# Nanobody designs against a bacterial antibiotic biosynthesis monooxygenase

Target sequence: MIQVIASISYDSSKSDELREILNWIVPLVHAEAGCRKYLPTVDCPMGLAIQETDSRVFTMVEEWEDEASLQAHLAAPHMDEFRERVQGIVTGVTVKVLKDF

Starting nanobody, numbered sequentially along the chain: EVQLVESGGGLVQPGGSLRLSCTASGMISGLVMMGWYRQAPGNQRELAATIFSNGNTLYADSVKGRFTISRDKNTVYLQMNSLKPEDTAVYYCHLLIFRKPVGFLSYWGQGTQVTVSS

Computed backbone of the complex, before any changes:
């Protein structure tokens, strides 16, 4: 089981356009073999001193059955189209690919 | 920026072989995967084969056992054996990189025609 945490910075003036793109891509990713979770999230402020927040960032929370499923996801044609559609909207990405401790 | 130079396509009889190559020029850092997609007339572009930065490979079921992908630095090769008429398509070299802070960047070659006909 592979967990992915992607922190995605975006142009907040285009948040409605981003939401439409996400509404389109999420069902396609859910239909991929080995996709267990693919969820765009935003900060839920809890007032914790150690909590990091950034309103210009959304976090993609993902779960994949194995490395092969994640790699097939990266190669999927709809992911190539997604990358093209978010040009000019997404301004930065950091990714953690994680497995059980 | 990055350019992909493809070669090796052509006309071949069924059962024949071709070897495609693609070299990425320019600054390559953050390699994710490099490989080949193909598109037959009237069809959507589909993955044929790709190789990831860690050396893992992914093949379409339709080519598994007949095609072999390999990479040497910035050049990817596709050895296509036991070619069938169904393999007739334009083959596009594809490069996916990850570049901070931008994210994923995708590059495509111009395409090379592969025709399998008697």
């Amino acid at each position: 089981m592979i967990q992915v945490i992607a922190s995605i910075s975006y142009d907040s003036s285009k948040s409605d356009e981003l939401r439409e793109i996400l509404n389109w891509i999420v069902p396609l990713v859910h239909a991929e073999a080995g996709c267990r979770k693919y969820l765009p999230t935003v900060d839920c402020p809890m007032g914790l001193a150690i909590q990091e927040t950034d309103s210009r960032v959304f976090t993609m929370v993902e779960e994949w059955e194995d490395e092969a499923s994640l790699q097939a996801h990266l190669a999927a044609p709809h992911m190539d189209e997604f990358r093209e559609r978010v040009q000019g909207i997404v301004t930065g990405v950091t990714v953690k690919v994680l497995k059980d401790f | 920026e990055v350019q992909l130079v493809e070669s090796g396509g052509g006309l071949v009889q069924p059962g024949g072989s071709l070897r495609l190559s693609c070299t990425a020029s320019g600054m390559i850092s953050g390699l994710v995967m490099m490989g080949w997609y193909r598109q037959a007339p009237g069809n959507q572009r589909e993955l044929a084969a790709t190789i990831f930065s860690n050396g893992n490979t992914l093949y379409a079921d339709s080519v598994k056992g007949r095609f072999t992908i390999s990479r040497d630095k910035n050049t990817v090769y596709l050895q296509m054996n036991s070619l069938k008429p169904e393999d007739t398509a334009v083959y596009y070299c594809h490069l996916l990189i990850f570049r901070k802070p931008v994210g994923f960047l995708s590059y495509w070659g111009q395409g090379t025609q592969v025709t399998v006909s008697s």

All structures here are computer models, and every effect on binding is a prediction from them rather than a measurement.

## L58K

The binder's Leu58, in CDR2, rests against target Ala72. Replacing it with lysine is predicted to impair binding severely. The design has no reliable pose, perhaps because a charged side chain suits the alanine's small nonpolar surface poorly.

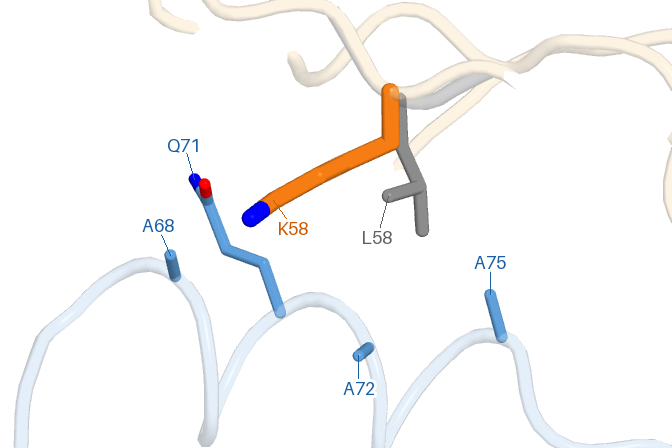
L58K laid onto the parent's pose near target Gln71 and Ala72, with the old side chain gray, the new one orange and target residues blue. Each close-up shows one of several predicted models, with close polar atoms joined by dashes; a bond that most other predictions lack is treated as absent in the text.

## H94D/P101K/G103M

In CDR3, His94 grazes target Asp80, Gly103 grazes Val93, and Pro101 forms a backbone hydrogen bond with Val93. Predicted binding is greatly impaired, and the pose becomes uncertain. Asp94 might repel Asp80, though any of the three replacements could be responsible.

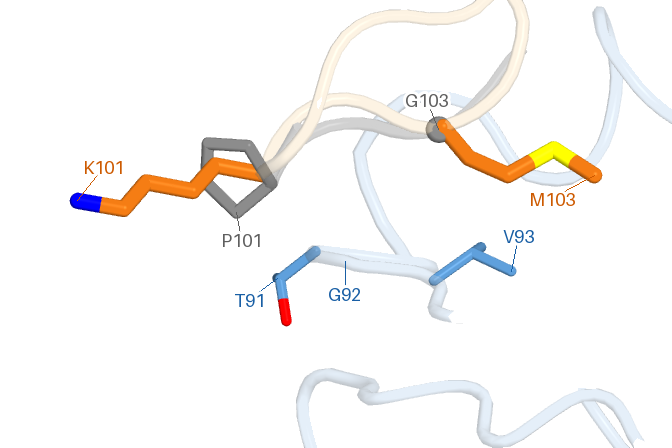
P101K and G103M with target Thr91, Gly92 and Val93.

## G103D/F104I/S106G

Binder Gly103 lies by target Val93, Phe104 leans on Arg83, and Ser106 hydrogen-bonds to Asp80. These CDR3 replacements are predicted to impair binding. No dependable pose emerges, so losing the ring and the hydroxyl is only a possible explanation.

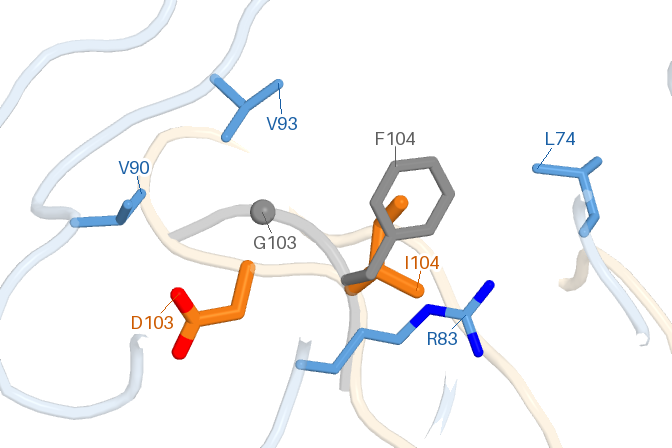
F104I and G103D with target Leu74, Arg83, Val90 and Val93.

## F52P/N54K/P101N

In CDR2, Phe52 sits against target Gln71 while Asn54 brushes Glu67 and Gln71. Pro101 supplies the backbone bond to Val93. The combination impairs predicted binding. Pro52 and Lys54 make no lasting contact, and Asn101 only skims Val90 to Gly92. The binder shifts, gaining some packing but losing the Tyr37 and Asn56 hydrogen bonds to the target helix, which may outweigh the gain.

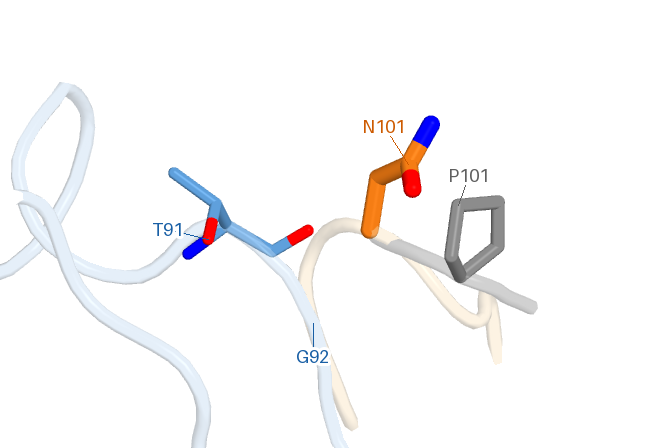
P101N with target Thr91 and Gly92.

## S53G/R99K/P101S

Neither Ser53 in CDR2 nor Arg99 in CDR3 touches the target consistently, while Pro101 bonds to Val93. This design is predicted to improve binding and becomes the parent. Gly53 and Lys99 also stay clear, Ser101 brushes Thr91 and Gly92, and the backbone bond to Val93 passes to binder Lys100. A more flexible loop may fit the target strand better, but no replacement is tested alone.

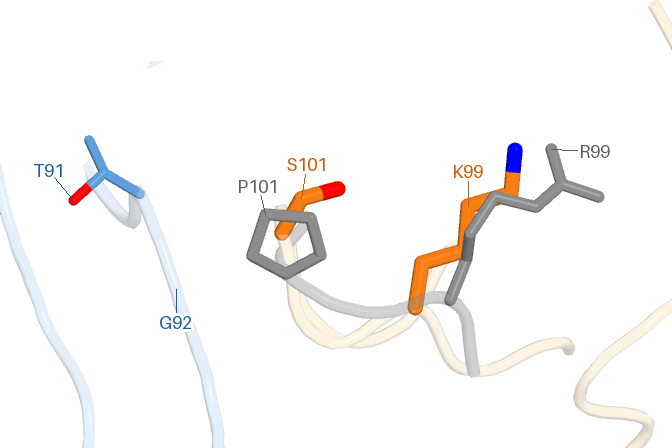
P101S and R99K with target Thr91 and Gly92.

## N56H/L58E/S106P

The parent's Asn56 hydrogen-bonds to target Glu67 and Gln71, Leu58 contacts Ala72, and Ser106 bonds to Asp80. The models predict sharply impaired binding and cannot place the binder reliably. Disturbing three contacts at once, including another charge at 58, is plausibly too much.

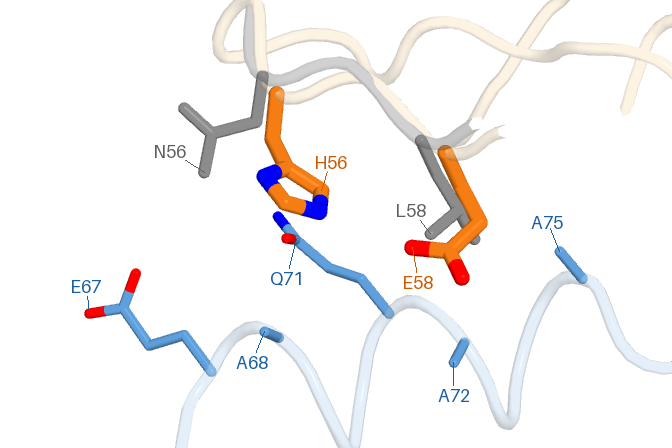
N56H and L58E with target Glu67, Ala68, Gln71, Ala72 and Ala75.

## F52Y/N54D

Binder Phe52 now meets target Gln71 and Leu74, with Asn54 lightly touching Glu67 and Gln71. The pair is predicted to impair binding. Tyr52 retains only Gln71, Asp54 has no stable contact, and Asn56 loses its bond to Gln71. Repulsion between Asp54 and Glu67 could contribute.

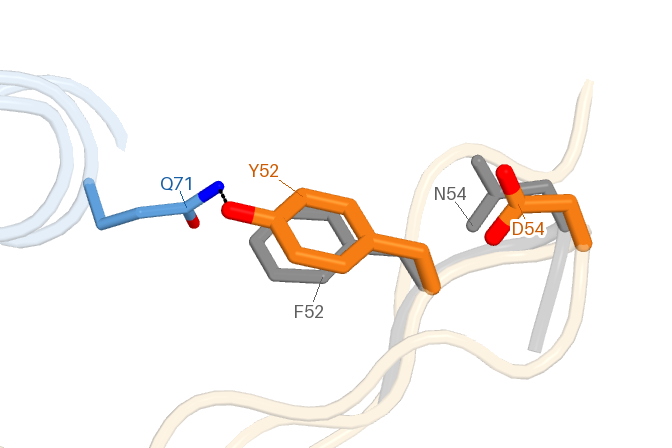
F52Y and N54D with target Gln71, the parent laid onto the new pose.

## F52H

Histidine alone replaces the binder ring lying against target Gln71 and Leu74. Binding is impaired in the prediction. His52 hydrogen-bonds to Glu67 and Gln71, but the pose moves: Met33 leaves Leu74 and Ala75, and Tyr37 loses its bond to the Ala75 backbone. The new contacts apparently fail to compensate.

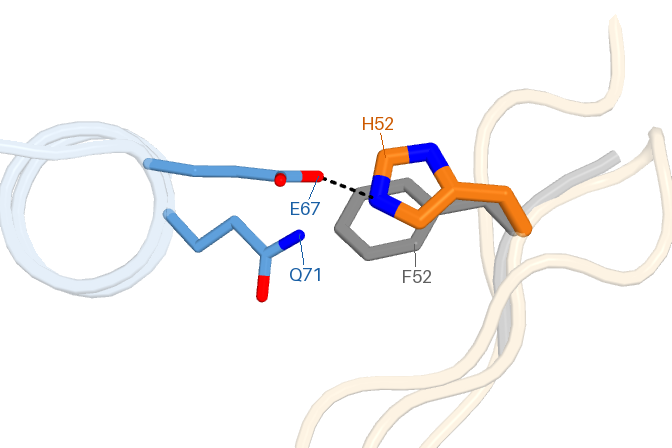
F52H with target Glu67 and Gln71, the parent laid onto the new pose.

## L96V/V102T

In CDR3, Leu96 presses against target Arg83, and Val102 skims Val90, Gly92 and Val93. These modest changes are predicted to impair binding heavily, leaving the pose unresolved. Shorter reach at 96 or added polarity at 102 may weaken the loop's nonpolar packing.

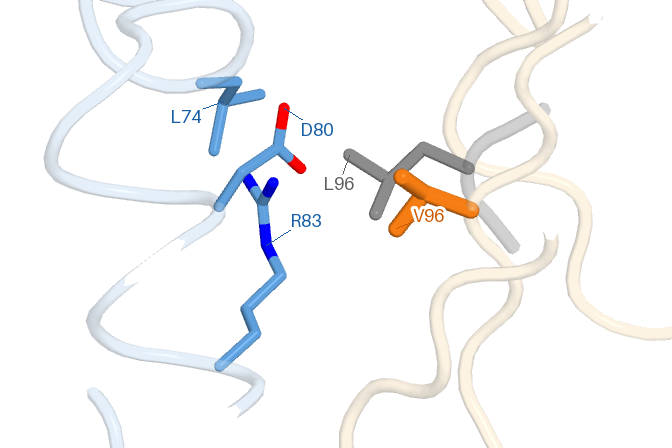
L96V with target Leu74, Asp80 and Arg83.

## N54P/L58V

Binder Asn54 borders target Glu67 and Gln71, and Leu58 covers Ala72. Predicted binding is again strongly impaired, with no trustworthy pose. Proline may distort CDR2, or valine may be too short to reach the helix.

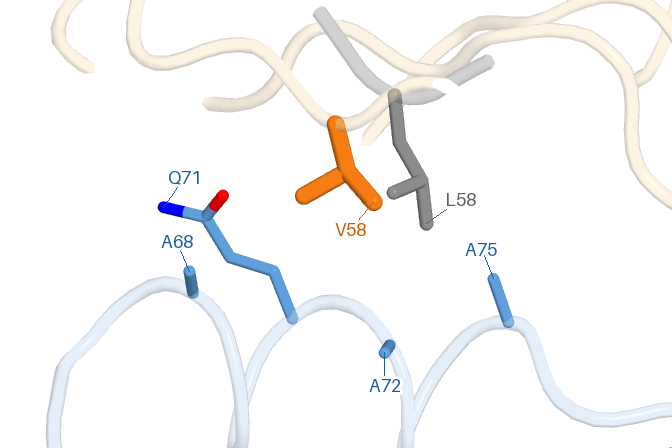
L58V with target Ala68, Gln71, Ala72 and Ala75.

## K100F

Lys100 in CDR3 holds target Val93 through its backbone. Phenylalanine here is predicted to impair binding. It preserves that bond and adds packing against Thr94, while binder Asn56 loses its bond to Gln71. The local gain may come at a cost to the fit elsewhere.

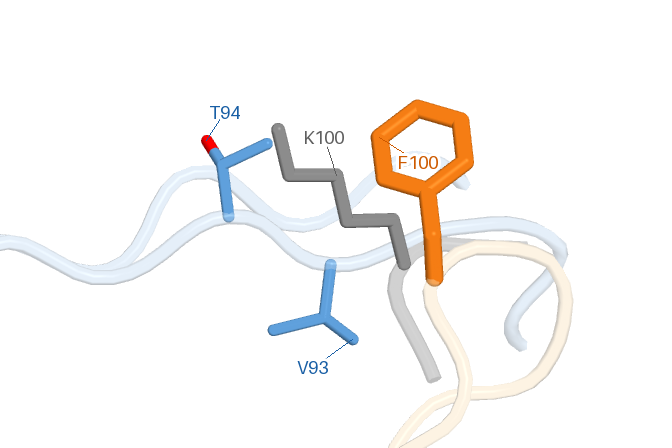
K100F with target Val93 and Thr94.

## V32I/M33S/K99R

In CDR1, Val32 grazes target Leu74 and Met33 lies across Leu74 and Ala75. Lys99 makes no regular contact. The predicted effect is impaired binding. None of the new residues engages the target, and in a shifted pose Asn56 lets go of Gln71 while Leu96 trades Arg83 for Leu74. Methionine's packing seems to be inadequately replaced.

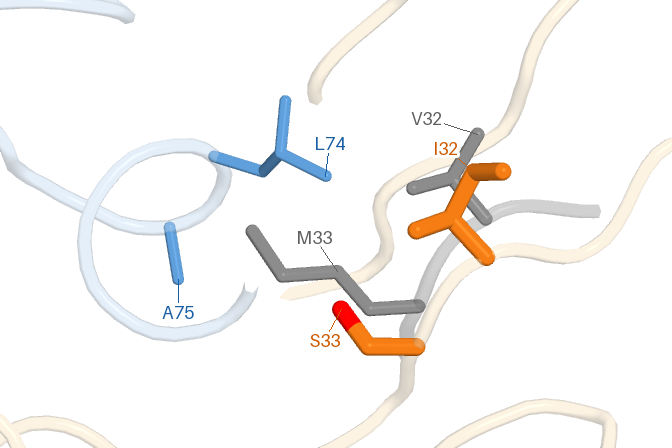
M33S and V32I with target Leu74 and Ala75.

## K100D

Aspartate reverses the charge of binder Lys100, the backbone partner of target Val93. This is predicted to impair binding. The hydrogen bond survives, so the contacts do not explain the result.

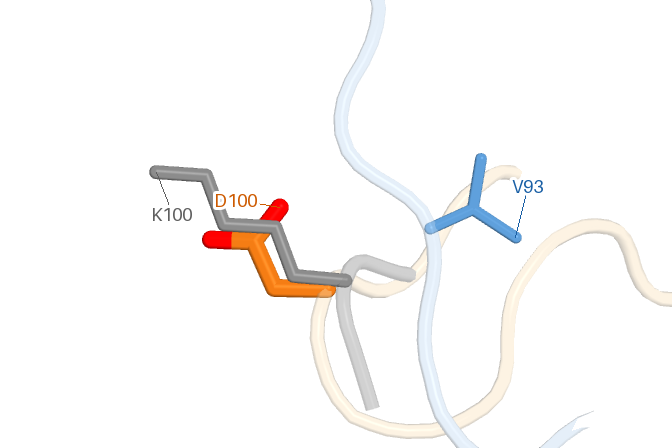
K100D with target Val93.

## F52Y/N56D/S101R

Binder Phe52 contacts target Gln71 and Leu74, Asn56 bonds to Glu67 and Gln71, and Ser101 skirts Thr91 and Gly92. Together the replacements impair modelled binding. Tyr52 bonds to the Gln71 backbone but leaves Leu74, and Arg101 remains peripheral. Asp56 keeps Gln71 and loses Glu67, possibly through like-charge repulsion.

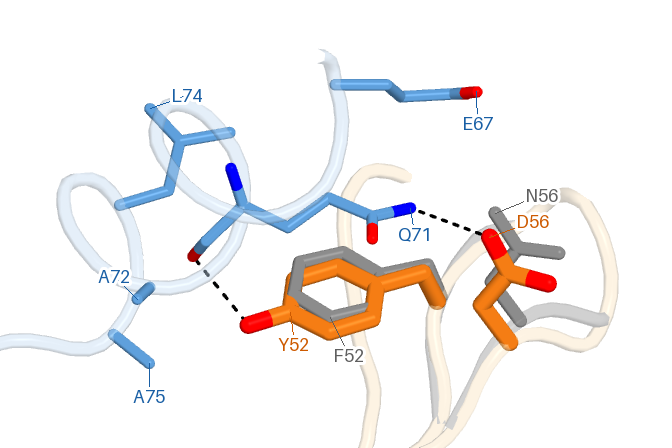
F52Y and N56D with target Glu67, Gln71, Ala72, Leu74 and Ala75.

## M33S/T50I

Binder Met33 covers target Leu74 and Ala75, while Thr50 in CDR2 just reaches Ala75. The pair is predicted to improve binding and is carried forward as the new parent.

The pose reorganizes around Gln71: Ser33 hydrogen-bonds to it, and Ile50 and framework Leu47 pack against it. Leu58 gains Ala68, Tyr37 exchanges its bond to Ala75 for packing, and Phe52 and Asn56 lose their hold on Gln71. M33S also appeared in a design that fared worse, so its value probably depends on its neighbours. Ile50 may supply the nonpolar bulk that serine lacks.

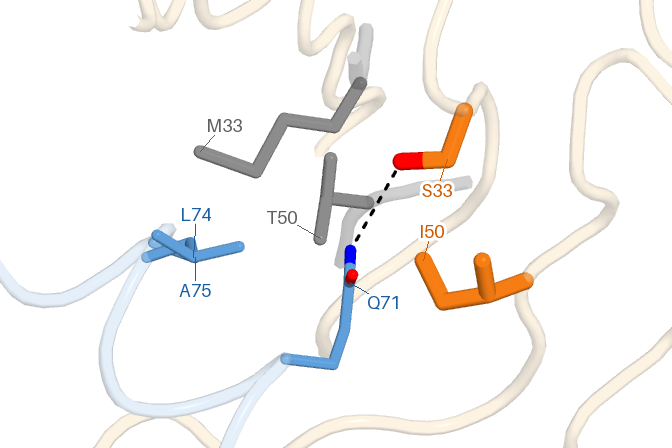
M33S and T50I with target Gln71, Leu74 and Ala75.

## F52R/K100W/S106N

In this parent, Phe52 only brushes target Gln71, Lys100 pairs with Val93, and Ser106 bonds to Asp80. The design is predicted to impair binding. Arg52 forms a salt bridge with Glu67, Trp100 adds contact with Gly92, and Asn106 reaches Leu74, Ala75 and Asp80. However, binder His94 loses Ala75 and Trp108 loses a bond to Asp80, suggesting that the larger side chains displace useful contacts.

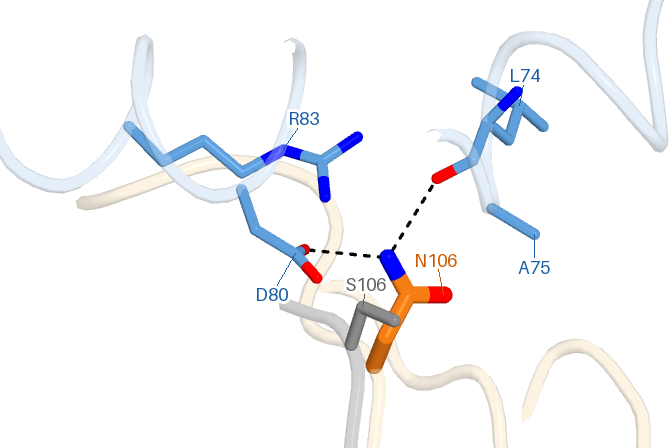
S106N with target Leu74, Ala75, Asp80 and Arg83.

## F52Y

This replacement adds a hydroxyl to the binder ring at the edge of target Gln71. It is predicted to improve binding, and the design becomes the parent. Tyr52 both packs against Gln71 and hydrogen-bonds to it, a likely source of the gain. The earlier designs with Tyr52 had other replacements and a different parent, either of which could explain their poorer results.

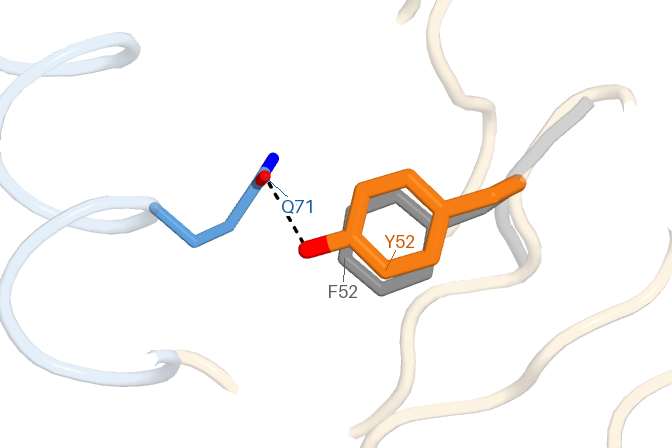
F52Y with target Gln71.

## S101T/G103K/F104Y

Binder Ser101 skims target Val90 to Gly92, and Gly103 grazes Val93. Phe104 nestles against Leu74 and Val95, its backbone bonding to Arg83. A large impairment of binding is predicted, and no convincing pose remains. The loop may need glycine's flexibility, or the nonpolar patch may disfavor a hydroxyl.

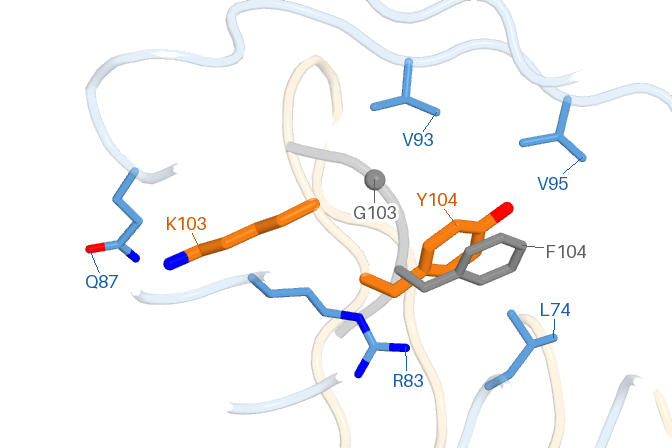
F104Y and G103K with target Leu74, Arg83, Gln87, Val93 and Val95.

## The best design

The best design carries M33S/T50I/F52Y/S53G/R99K/P101S. It is predicted to improve binding greatly over the start, and its interface is modelled with confidence.

Final sequence: EVQLVESGGGLVQPGGSLRLSCTASGMISGLVSMGWYRQAPGNQRELAAIIYGNGNTLYADSVKGRFTISRDKNTVYLQMNSLKPEDTAVYYCHLLIFKKSVGFLSYWGQGTQVTVSS

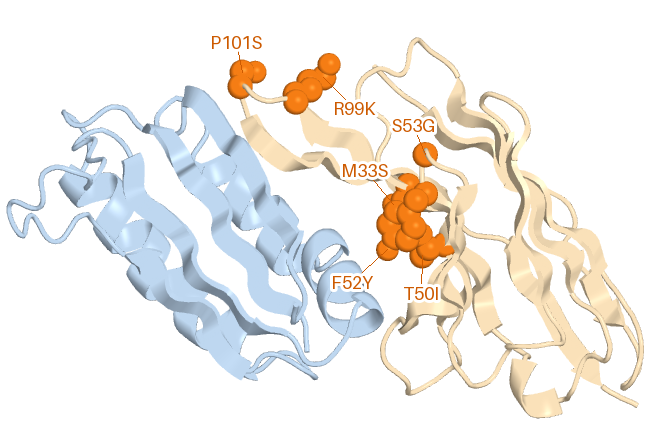
The final complex, with the target pale blue, the binder pale orange and the side chains that differ from the start as orange spheres.

## What this target wants from a binder

The predictions favor surrounding the target's helical Gln71 with both polar and nonpolar partners. Binder Ser33, Tyr37 and Tyr52 hydrogen-bond to it, while Leu47, Ile50, Tyr52 and Leu58 pack around it. Leu58 also covers Glu67 and Ala68, and the rings of Tyr37, His94 and Trp108 meet Ala75.

In CDR3, the models favor sizeable hydrophobic side chains: Leu96 against target Leu74, Phe98 against Val93 and Val95, and Phe104 against Leu74 and Val95. Backbone bonds from Lys100 to Val93 and from Phe104 to Arg83 secure the loop. Lysine at 100 is predicted to outperform both phenylalanine and aspartate, although all three make the bond.

The predictions argue against lysine at 58 and histidine at 52, each tested alone in an earlier parent. Combined replacements give weaker warnings against acidic residues near target Glu67 or Asp80, shorter side chains at 58 or 96, and replacing Gly103. Added contacts do not guarantee better predicted binding, so each replacement is best judged by what it does to the whole pose.